Client: This site, on a thioredoxin family protein from an Anaerolineae bacterium, mixes greasy side chains with acidic ones along a helix and its flanking loops. How does a nanobody cover the grease while accommodating the charges?

The target sequence: MRIKVFGVGCAACRRMVADVQRILEKNGWTHLEVEYIQDVERIMEYHVMSTPALVIDDQVVMVGYRGPSKIEQAIRDSLQNLS

The starting nanobody: QVQLVESGGGLVQAGGSLRLSCAVSGRTSGNYVAGWFRQAPGKEREFVAGILVSKDKTYVADSAKGRFTISRDNAKNSVYLQMDSLKPEDTALYYCAAELLRRTDDDYYPIDSSYWGQGTQVTVSS

A model of the two together, with the target as the first chain:
């Protein structure tokens, strides 16, 4: 599973990265990492124009910062769908 | 501060064309992405087309490919959406949006770097 945060350096973008890192540590998912992507061309290929965005396995699962509970649920949902 | 003002919406028959305009004013430093989203009643807002202004690189949603073209005019600091072969399904409120790309350590940059216009209505009659 590949977790990415797309962002252009805003405070909400950095907050989403920090929240993902904390969630991974809290739940013992230390084999997972978050990649912070600031390359605008990569971001635009996902048709994202509002950052931050949470992308898991190349699917946009959240646009905008919606808090750590929603972020954690998005990660849990993606883990349950791994096969 | 960045301000976006849309224009060019209206009523058009199916198969017709419209050109939407988005005037971008304020402090952009010329490094931003701009584009169009639309929202039909009862549906979520969806991406239509975007342009990376510094490189003139364009991105178009699958539903609009071959029918819609995004472009810009540097001199007027404006972004355009040419909509051809319009269908009733294209009926929506169309929003211009921009995201500033310059990070703030050397140049102060608002925490909220995303800006939206008020929207312009496009109605396609059958």
């Amino acid at each position: 599973m590949r977790i990415k945060v797309f962002g252009v350096g805003c405070a909400a973008c950095r907050r989403m990265v920090a929240d993902v890192q904390r969630i991974l540590e809290k739940n013992g998912w230390t084999h997972l990492e978050v990649e912070y992507i600031q390359d605008v061309e990569r971001i635009m290929e996902y048709h994202v124009m509002s950052t931050p965005a949470l992308v898991i396995d190349d699917q946009v699962v959240m646009v905008g910062y919606r808090g750590p509970s929603k972020i954690e649920q998005a990660i849990r949902d993606s883990l349950q769908n791994l096969s | 501060q960045v301000q976006l003002v849309e224009s060019g919406g209206g009523l058009v028959q199916a198969g017709g064309s419209l050109r939407l305009s988005c005037a971008v004013s304020g402090r952009t430093s010329g490094n931003y992405v701009a584009g169009w989203f639309r929202q039909a009643p009862g549906k979520e807002r969806e991406f239509v087309a975007g342009i990376l202004v510094s490189k003139d690189k364009t991105y178009v949603a699958d539903s609009a490919k071959g029918r819609f073209t995004i472009s810009r005019d540097n001199a007027k600091n404006s972004v355009y959406l040419q909509m051809d072969s319009l269908k009733p399904e294209d009926t929506a409120l169309y929003y211009c949006a921009a995201e500033l790309l310059r990070r703030t350590d050397d140049d102060y940059y608002p925490i909220d770097s995303s800006y939206w216009g008020q929207g312009t209505q496009v109605t396609v009659s059958s």

Consultant: The structures and binding outcomes here all come from prediction, not experiment. Numbering is sequential along each chain, with no antibody scheme. Initially, the binder's Lys55 and Lys57, in the CDR2 loop, form salt bridges with target Glu41. Its Val33 and Tyr59 lie against target Met44, and its framework Phe37 and Phe47 against target Met49. Every mutation is in the binder and is judged against the template, the best design so far.

Client: Do Gly35→Trp, Ile51→Tyr, Tyr59→His and Ser114→Tyr together push affinity up or down?

Consultant: Down, by prediction. In the template, Gly35 and Ser114 graze target Met49, Ile51 grazes Met44, and Tyr59 rests on Met44 and Glu45. The mutant has no reliable pose. Three new aromatic rings may crowd the interface, but no single mutation can be blamed.

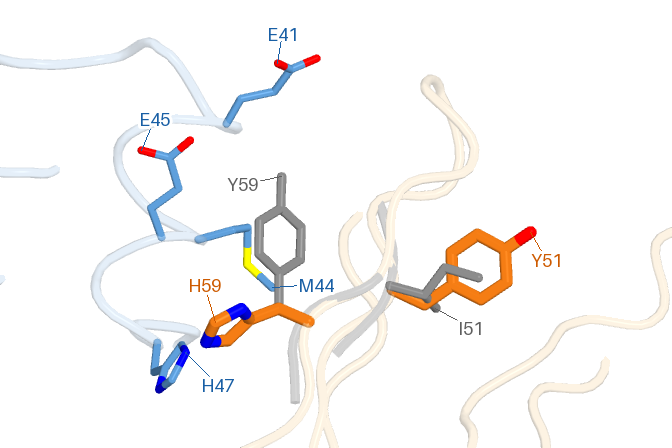
Tyr59→His and Ile51→Tyr overlaid on the template's pose near target Met44 and Glu45, with old side chains gray, new ones orange and target residues blue. These views use one predicted model apiece and draw its polar contacts as dashes; a bond that most other predictions lack is treated as absent in the text.

Client: Would one expect Pro110→Glu to bind less well than the template?

Consultant: Yes, weaker binding is expected. Pro110, in CDR3, has no lasting contact with the target, and the mutant cannot be placed confidently. Proline restricts the backbone, so this template may depend on it for loop shape.

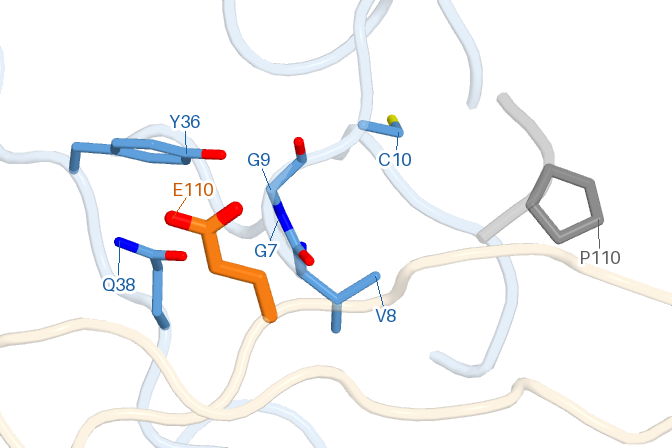
Pro110→Glu overlaid on the template's pose near target Val8, Gly9 and Gln38.

Client: Is Lys57→Tyr with Glu99→Phe an upgrade or a downgrade?

Consultant: A predicted downgrade. The pair removes Lys57's salt bridge to target Glu41 and replaces Glu99, a CDR3 residue that touches target Val8 and hydrogen-bonds to Thr51. No trustworthy pose emerges. Lost charge pairing or added bulk could be responsible.

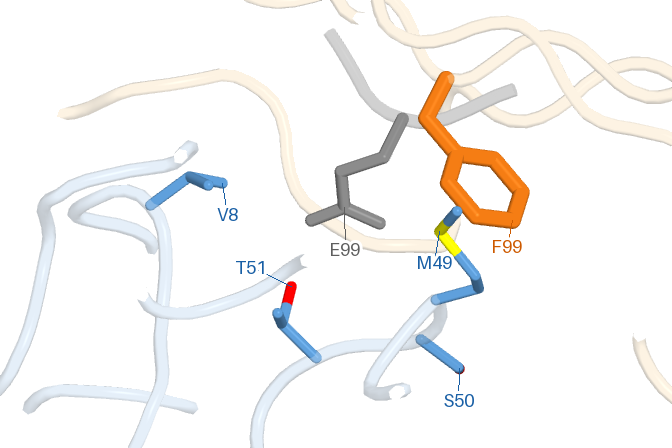
Glu99→Phe with target Val8, Met49, Ser50 and Thr51.

Client: Does Ser114→Ile make the binder stick better?

Consultant: No, predicted binding stays roughly level. Serine only brushes target Met49, Ser50 and Thr51, whereas isoleucine packs against Met49, and binder Pro110 now meets target Val8. The added hydrophobic contact brings no clear benefit, so the template stands.

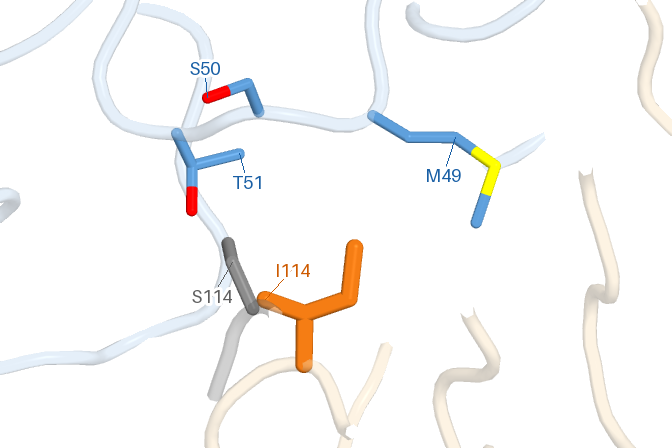
Ser114→Ile with target Met49, Ser50 and Thr51.

Client: Is Leu100→Phe deleterious?

Consultant: Yes, according to the model. Leu100 in CDR3 only skims target Val8, and phenylalanine leaves the pose uncertain. So faint a contact does not explain the loss.

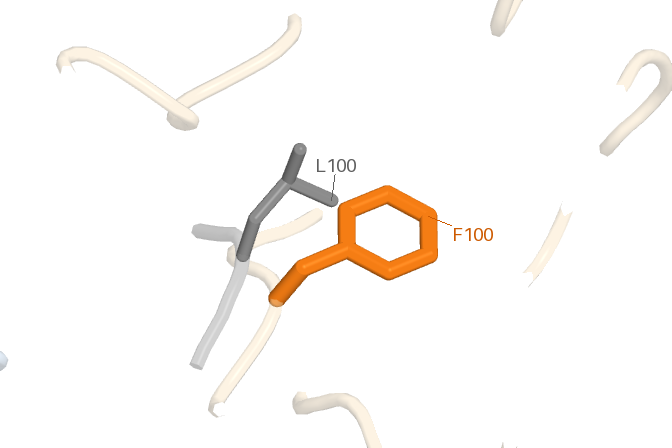
Leu100→Phe, with no target residue close enough to be drawn.

Client: Which way do Tyr59→Asn and Leu101→Phe move affinity?

Consultant: Down, the model suggests. Tyr59 covers target Met44 and Glu45, while Leu101 in CDR3 sits on target Val40. The mutant has no dependable pose. Asparagine offers much less surface than tyrosine, and phenylalanine may fit poorly, but their effects cannot be separated.

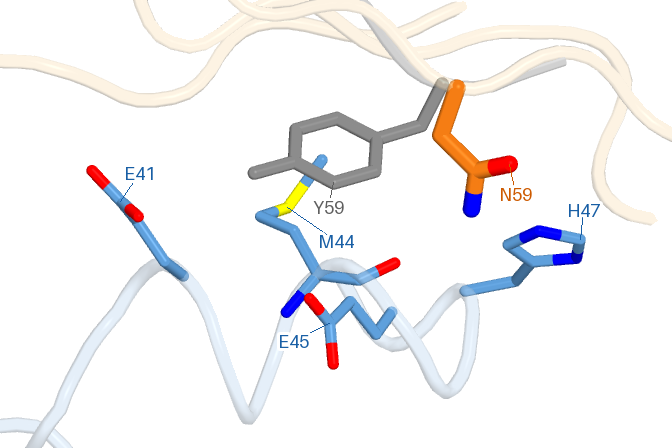
Tyr59→Asn overlaid on the template's pose near target Met44 and Glu45.

Client: Should I anticipate weaker binding from Glu99→Ser?

Consultant: No, far stronger binding is anticipated. Glutamate's contacts with target Val8 and Thr51 give way to a hydrogen bond from serine to the backbone of target Met49. The pose shifts, and binder Lys55 also packs against target Glu41. I infer that a small, uncharged side chain lets the binder seat better and avoids holding a carboxylate against a partly greasy surface. This mutant becomes the template.

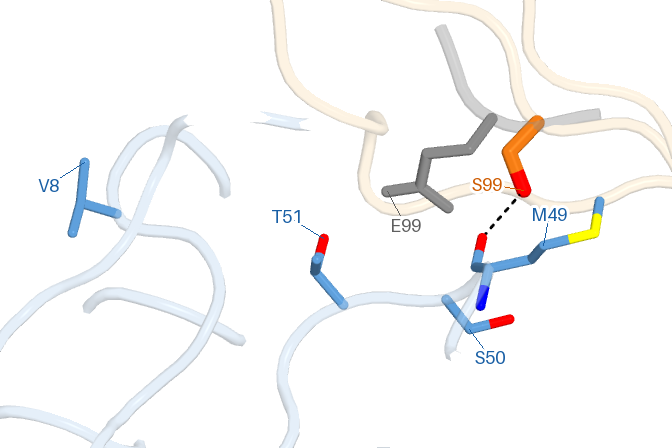
Glu99→Ser with target Val8, Met49, Ser50 and Thr51.

Client: Are Thr104→Ser and Pro110→Glu together an upgrade or a downgrade?

Consultant: A computed upgrade, and both carry forward. Position 104 stays clear of the target, but Glu110 reaches target Gln38. Binder Tyr109 gains a backbone-to-backbone hydrogen bond with target Val40, while binder Leu52 leaves Val40. Pro110→Glu alone fared worse earlier, so its effect apparently depends on Ser99, Ser104 or both.

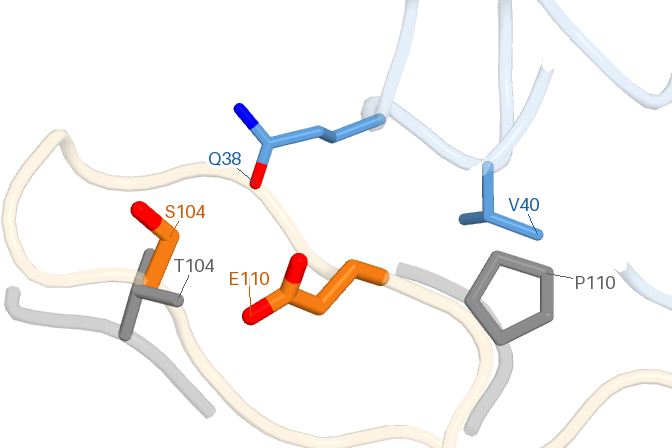
Pro110→Glu and Thr104→Ser with target Gln38 and Val40, the old binder overlaid on the new pose.

Client: Do Gly35→Ser and Tyr59→Phe improve the grip?

Consultant: No, predicted binding is far worse. Serine adds a side chain where glycine just reaches target Met49, and phenylalanine removes the hydroxyl from the ring lying on target Met44 and Glu45. Both changes are small, and without a credible pose the size of the loss is unexplained.

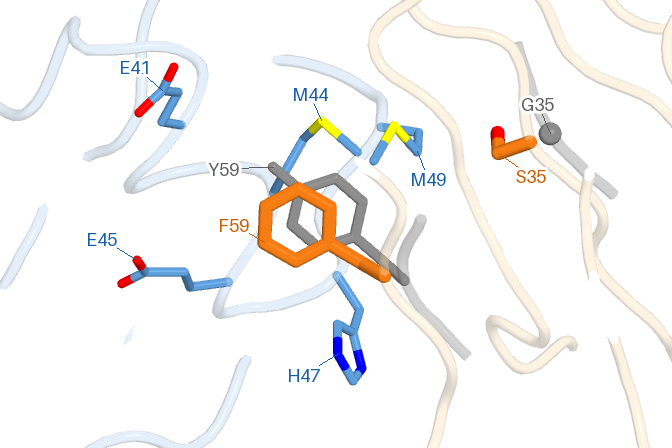
Tyr59→Phe and Gly35→Ser with target Met44, Glu45 and Met49.

Client: Is the CDR3 set Asp107→Gly, Asp112→Glu, Ser113→Thr and Ser114→Asp harmful?

Consultant: Yes, severely so in the prediction. The first three positions make no sustained target contact before or after. Asp114 gains a hydrogen bond to target Ser50, and binder Glu110 moves from target Gln38 to Gly9. However, binder Tyr108 leaves target Asp39, and Tyr109 loses its backbone bond to Val40. The loop's displacement probably outweighs the new bond.

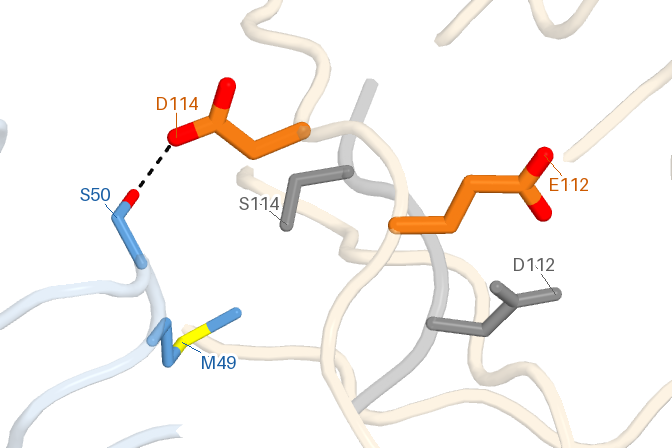
Ser114→Asp and Asp112→Glu with target Met49 and Ser50.

Client: Does affinity rise or fall with Val33→Ile, Tyr59→Phe, Ser99→Ala and Tyr109→His?

Consultant: It falls in the model. Ile33 in CDR1 adds target Val40 to its Met44 and Met49 contacts, and His109 keeps the backbone bond, which needs no particular side chain. But Ala99 touches target Met49 without hydrogen-bonding, Phe59 loses target Glu45, and binder Lys57 loses its salt bridge to Glu45. Extra packing seems a poor trade for those polar contacts.

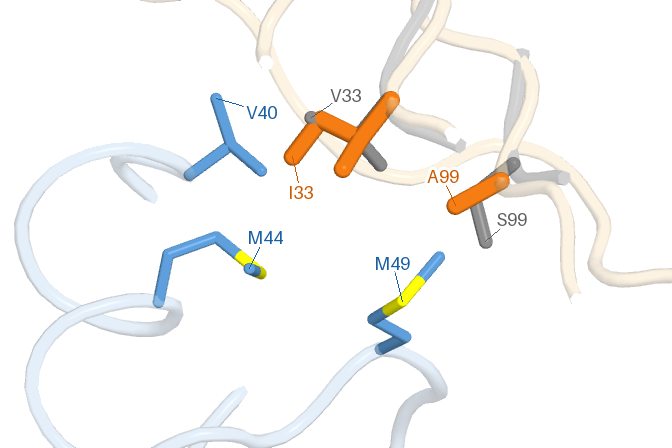
Val33→Ile and Ser99→Ala with target Val40, Met44 and Met49.

Client: Would Lys57→Asn, Tyr59→His, Ser99→Leu and Tyr109→Phe be expected to trail the template?

Consultant: Yes, much weaker binding is expected, with no convincing pose. Asparagine cannot reproduce Lys57's salt bridges to target Glu41 and Glu45, histidine offers Met44 a smaller ring, and leucine lacks Ser99's hydroxyl for the Met49 backbone. Phe109 could in principle keep the backbone bond to Val40. The blame cannot be apportioned.

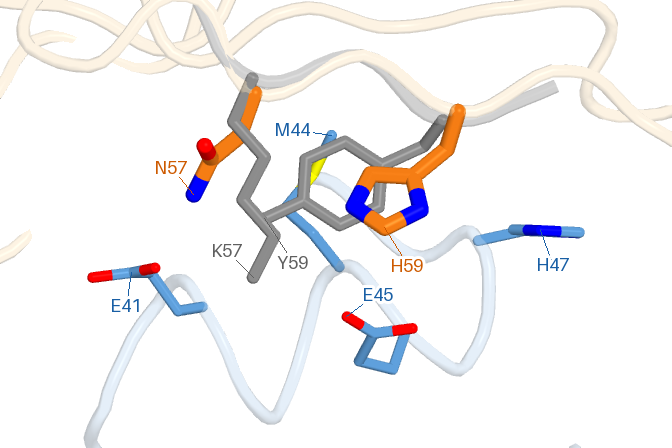
Tyr59→His and Lys57→Asn overlaid on the template's pose near target Glu41, Met44 and Glu45.

Client: Upgrade or downgrade for Ile51→Met, Ala98→Phe, Leu101→Ile and Ser114→Thr?

Consultant: A modelled downgrade. Positions 51 and 98 still only graze target Met44 and Met49, respectively, and 101 still rests on Val40. Thr114 gains hydrogen bonds to target Ser50 and the Met49 backbone. The contacts do not explain the decline, though a bulky Phe98 might strain the base of CDR3.

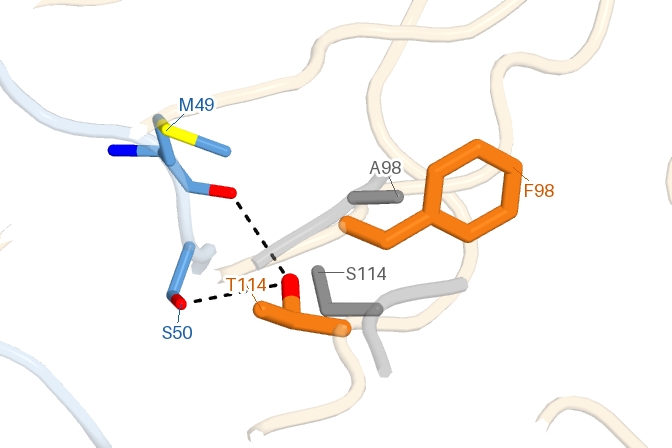
Ser114→Thr and Ala98→Phe with target Met49 and Ser50.

Client: Does Gly35→Arg with Tyr59→Phe help the binder hold on?

Consultant: No, computed binding is far worse, and the pose is unresolved. Arginine puts a long, charged chain where glycine borders the greasy target Met49, which plausibly causes crowding. Phenylalanine again removes the tyrosine hydroxyl near target Glu45, so either could contribute.

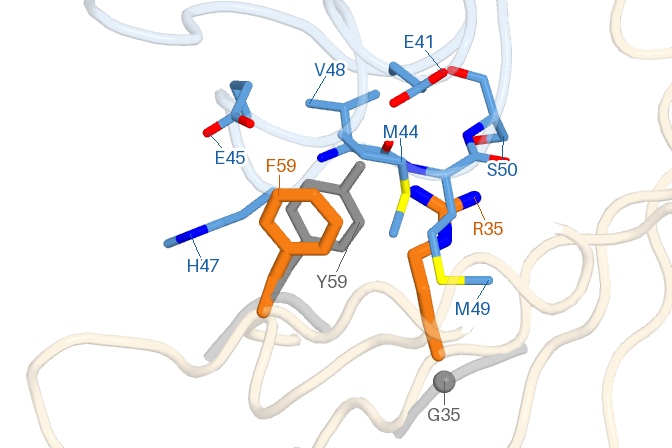
Tyr59→Phe and Gly35→Arg overlaid on the template's pose near target Met44, Glu45 and Met49.

Client: Is Val33→Ser detrimental?

Consultant: Yes, by prediction. Valine spans target Met44 and Met49, while serine touches only Met44, and neighbouring CDR2 contacts rearrange. A small polar group probably covers the two methionines less well than a branched hydrocarbon.

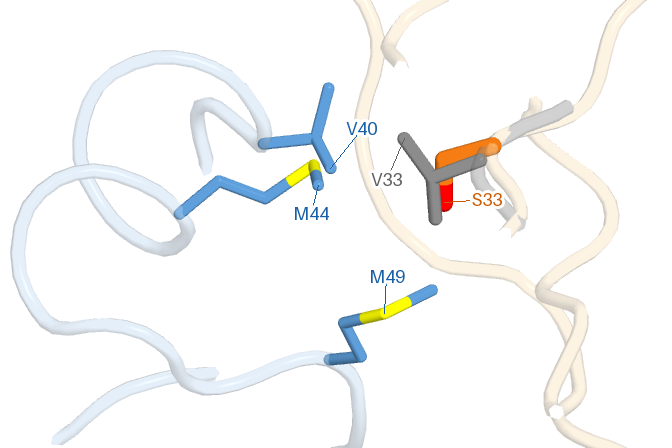
Val33→Ser with target Val40, Met44 and Met49.

Client: Do Arg103→Lys, Asp106→Gly, Asp107→Gly and Ser114→Ile send affinity up or down?

Consultant: Up, as modelled, and this mutant becomes the template. The first three positions remain off the target. Ile114 packs against target Met49 and Ser50, which serine only brushed, and binder Phe47 gains target Met44. Shedding two aspartates may also ease repulsion from the acidic site. Ser114→Ile alone was neutral in the starting design, so the credit belongs to the set.

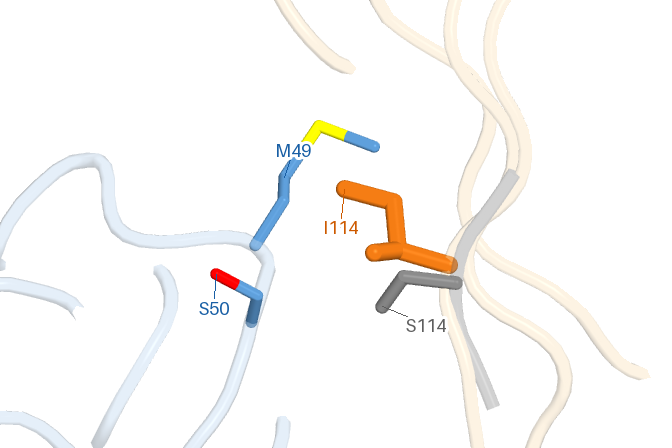
Ser114→Ile with target Met49 and Ser50.

Client: Would one anticipate poorer binding with Gly50→Thr and Ile111→Ser?

Consultant: Yes, far poorer binding is anticipated. Ile111 in CDR3 nestles among target Val40, Met49, Ser50 and Thr51, while Gly50 in CDR2 lies just beside Met44. No firm pose remains. Serine may leave a cavity, and threonine may intrude where glycine left room.

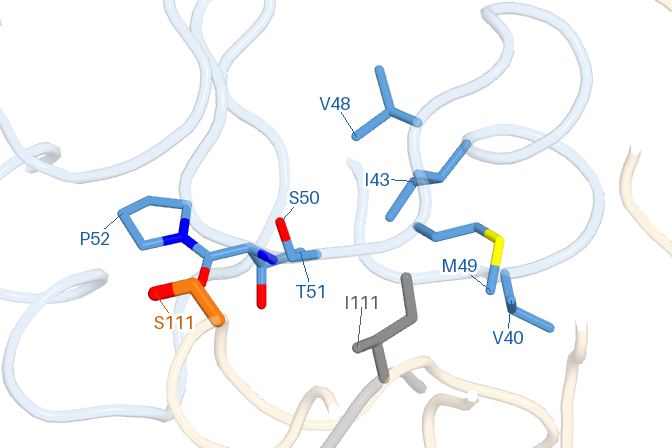
Ile111→Ser overlaid on the template's pose near target Val40, Met49, Ser50 and Thr51.

Client: Is Gly35→Ser with Ile111→Tyr a step up or down?

Consultant: A predicted step down. Tyr111 keeps isoleucine's contacts, adds target Ile43 and Val48, and hydrogen-bonds to the Val48 backbone. Ser35 presses on target Met49. Yet binder Val33 loses Met49 and Phe47 loses Met44, suggesting that the added bulk disturbs existing packing.

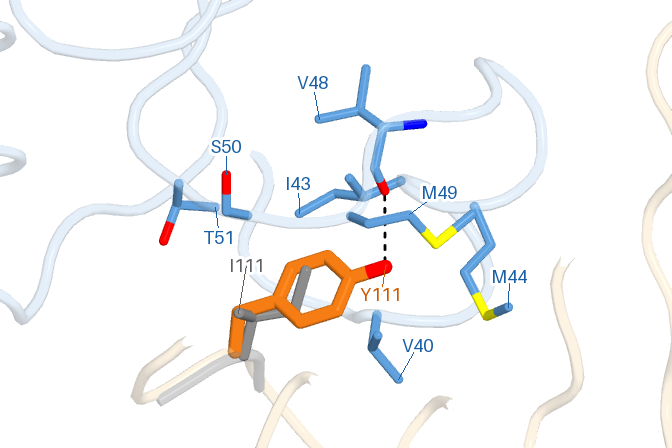
Ile111→Tyr with target Val40, Ile43, Val48 and Met49.

Client: Which design comes out best overall?

Consultant: The one carrying Glu99→Ser, Arg103→Lys, Thr104→Ser, Asp106→Gly, Asp107→Gly, Pro110→Glu and Ser114→Ile, all in CDR3. It is predicted to bind far better than the start, with a confidently modelled interface.

Its sequence: QVQLVESGGGLVQAGGSLRLSCAVSGRTSGNYVAGWFRQAPGKEREFVAGILVSKDKTYVADSAKGRFTISRDNAKNSVYLQMDSLKPEDTALYYCAASLLRKSDGGYYEIDSIYWGQGTQVTVSS

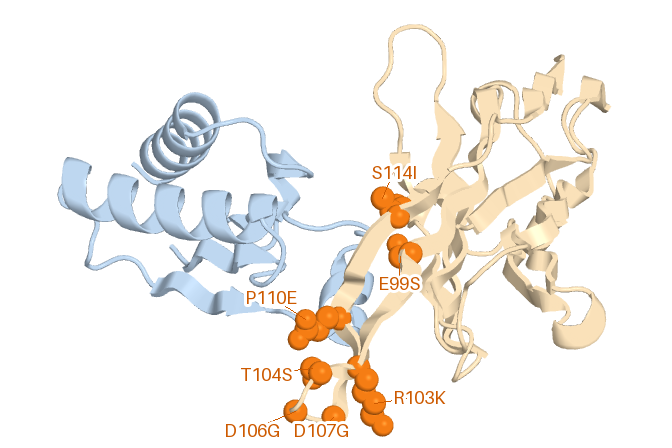
The final complex, with the target pale blue, the binder pale orange and side chains that differ from the start as orange spheres.

Client: What does this target want from a binder?

Consultant: The predictions favor closely fitted hydrophobic cover for target Val40, Met44 and Met49, supplied by binder Val33, Phe37, Phe47, Tyr59, Leu101, Ile111 and Ile114. They favor lysines at binder positions 55 and 57 opposite target Glu41 and Glu45. The clearest preference is serine over glutamate at binder position 99, bonding to the target's Met49 backbone. Binder residues 108 to 110 lie along target Gln38 to Val40, with a backbone hydrogen bond worth preserving.

They disfavor serine at binder position 33 and phenylalanine at 100. Every mutant replacing Gly35, Lys57, Tyr59 or Ile111 also fares worse, though always alongside other mutations, so keeping them is prudent rather than proven. Above all, the predictions discourage adding a new contact at the expense of those already holding the interface together.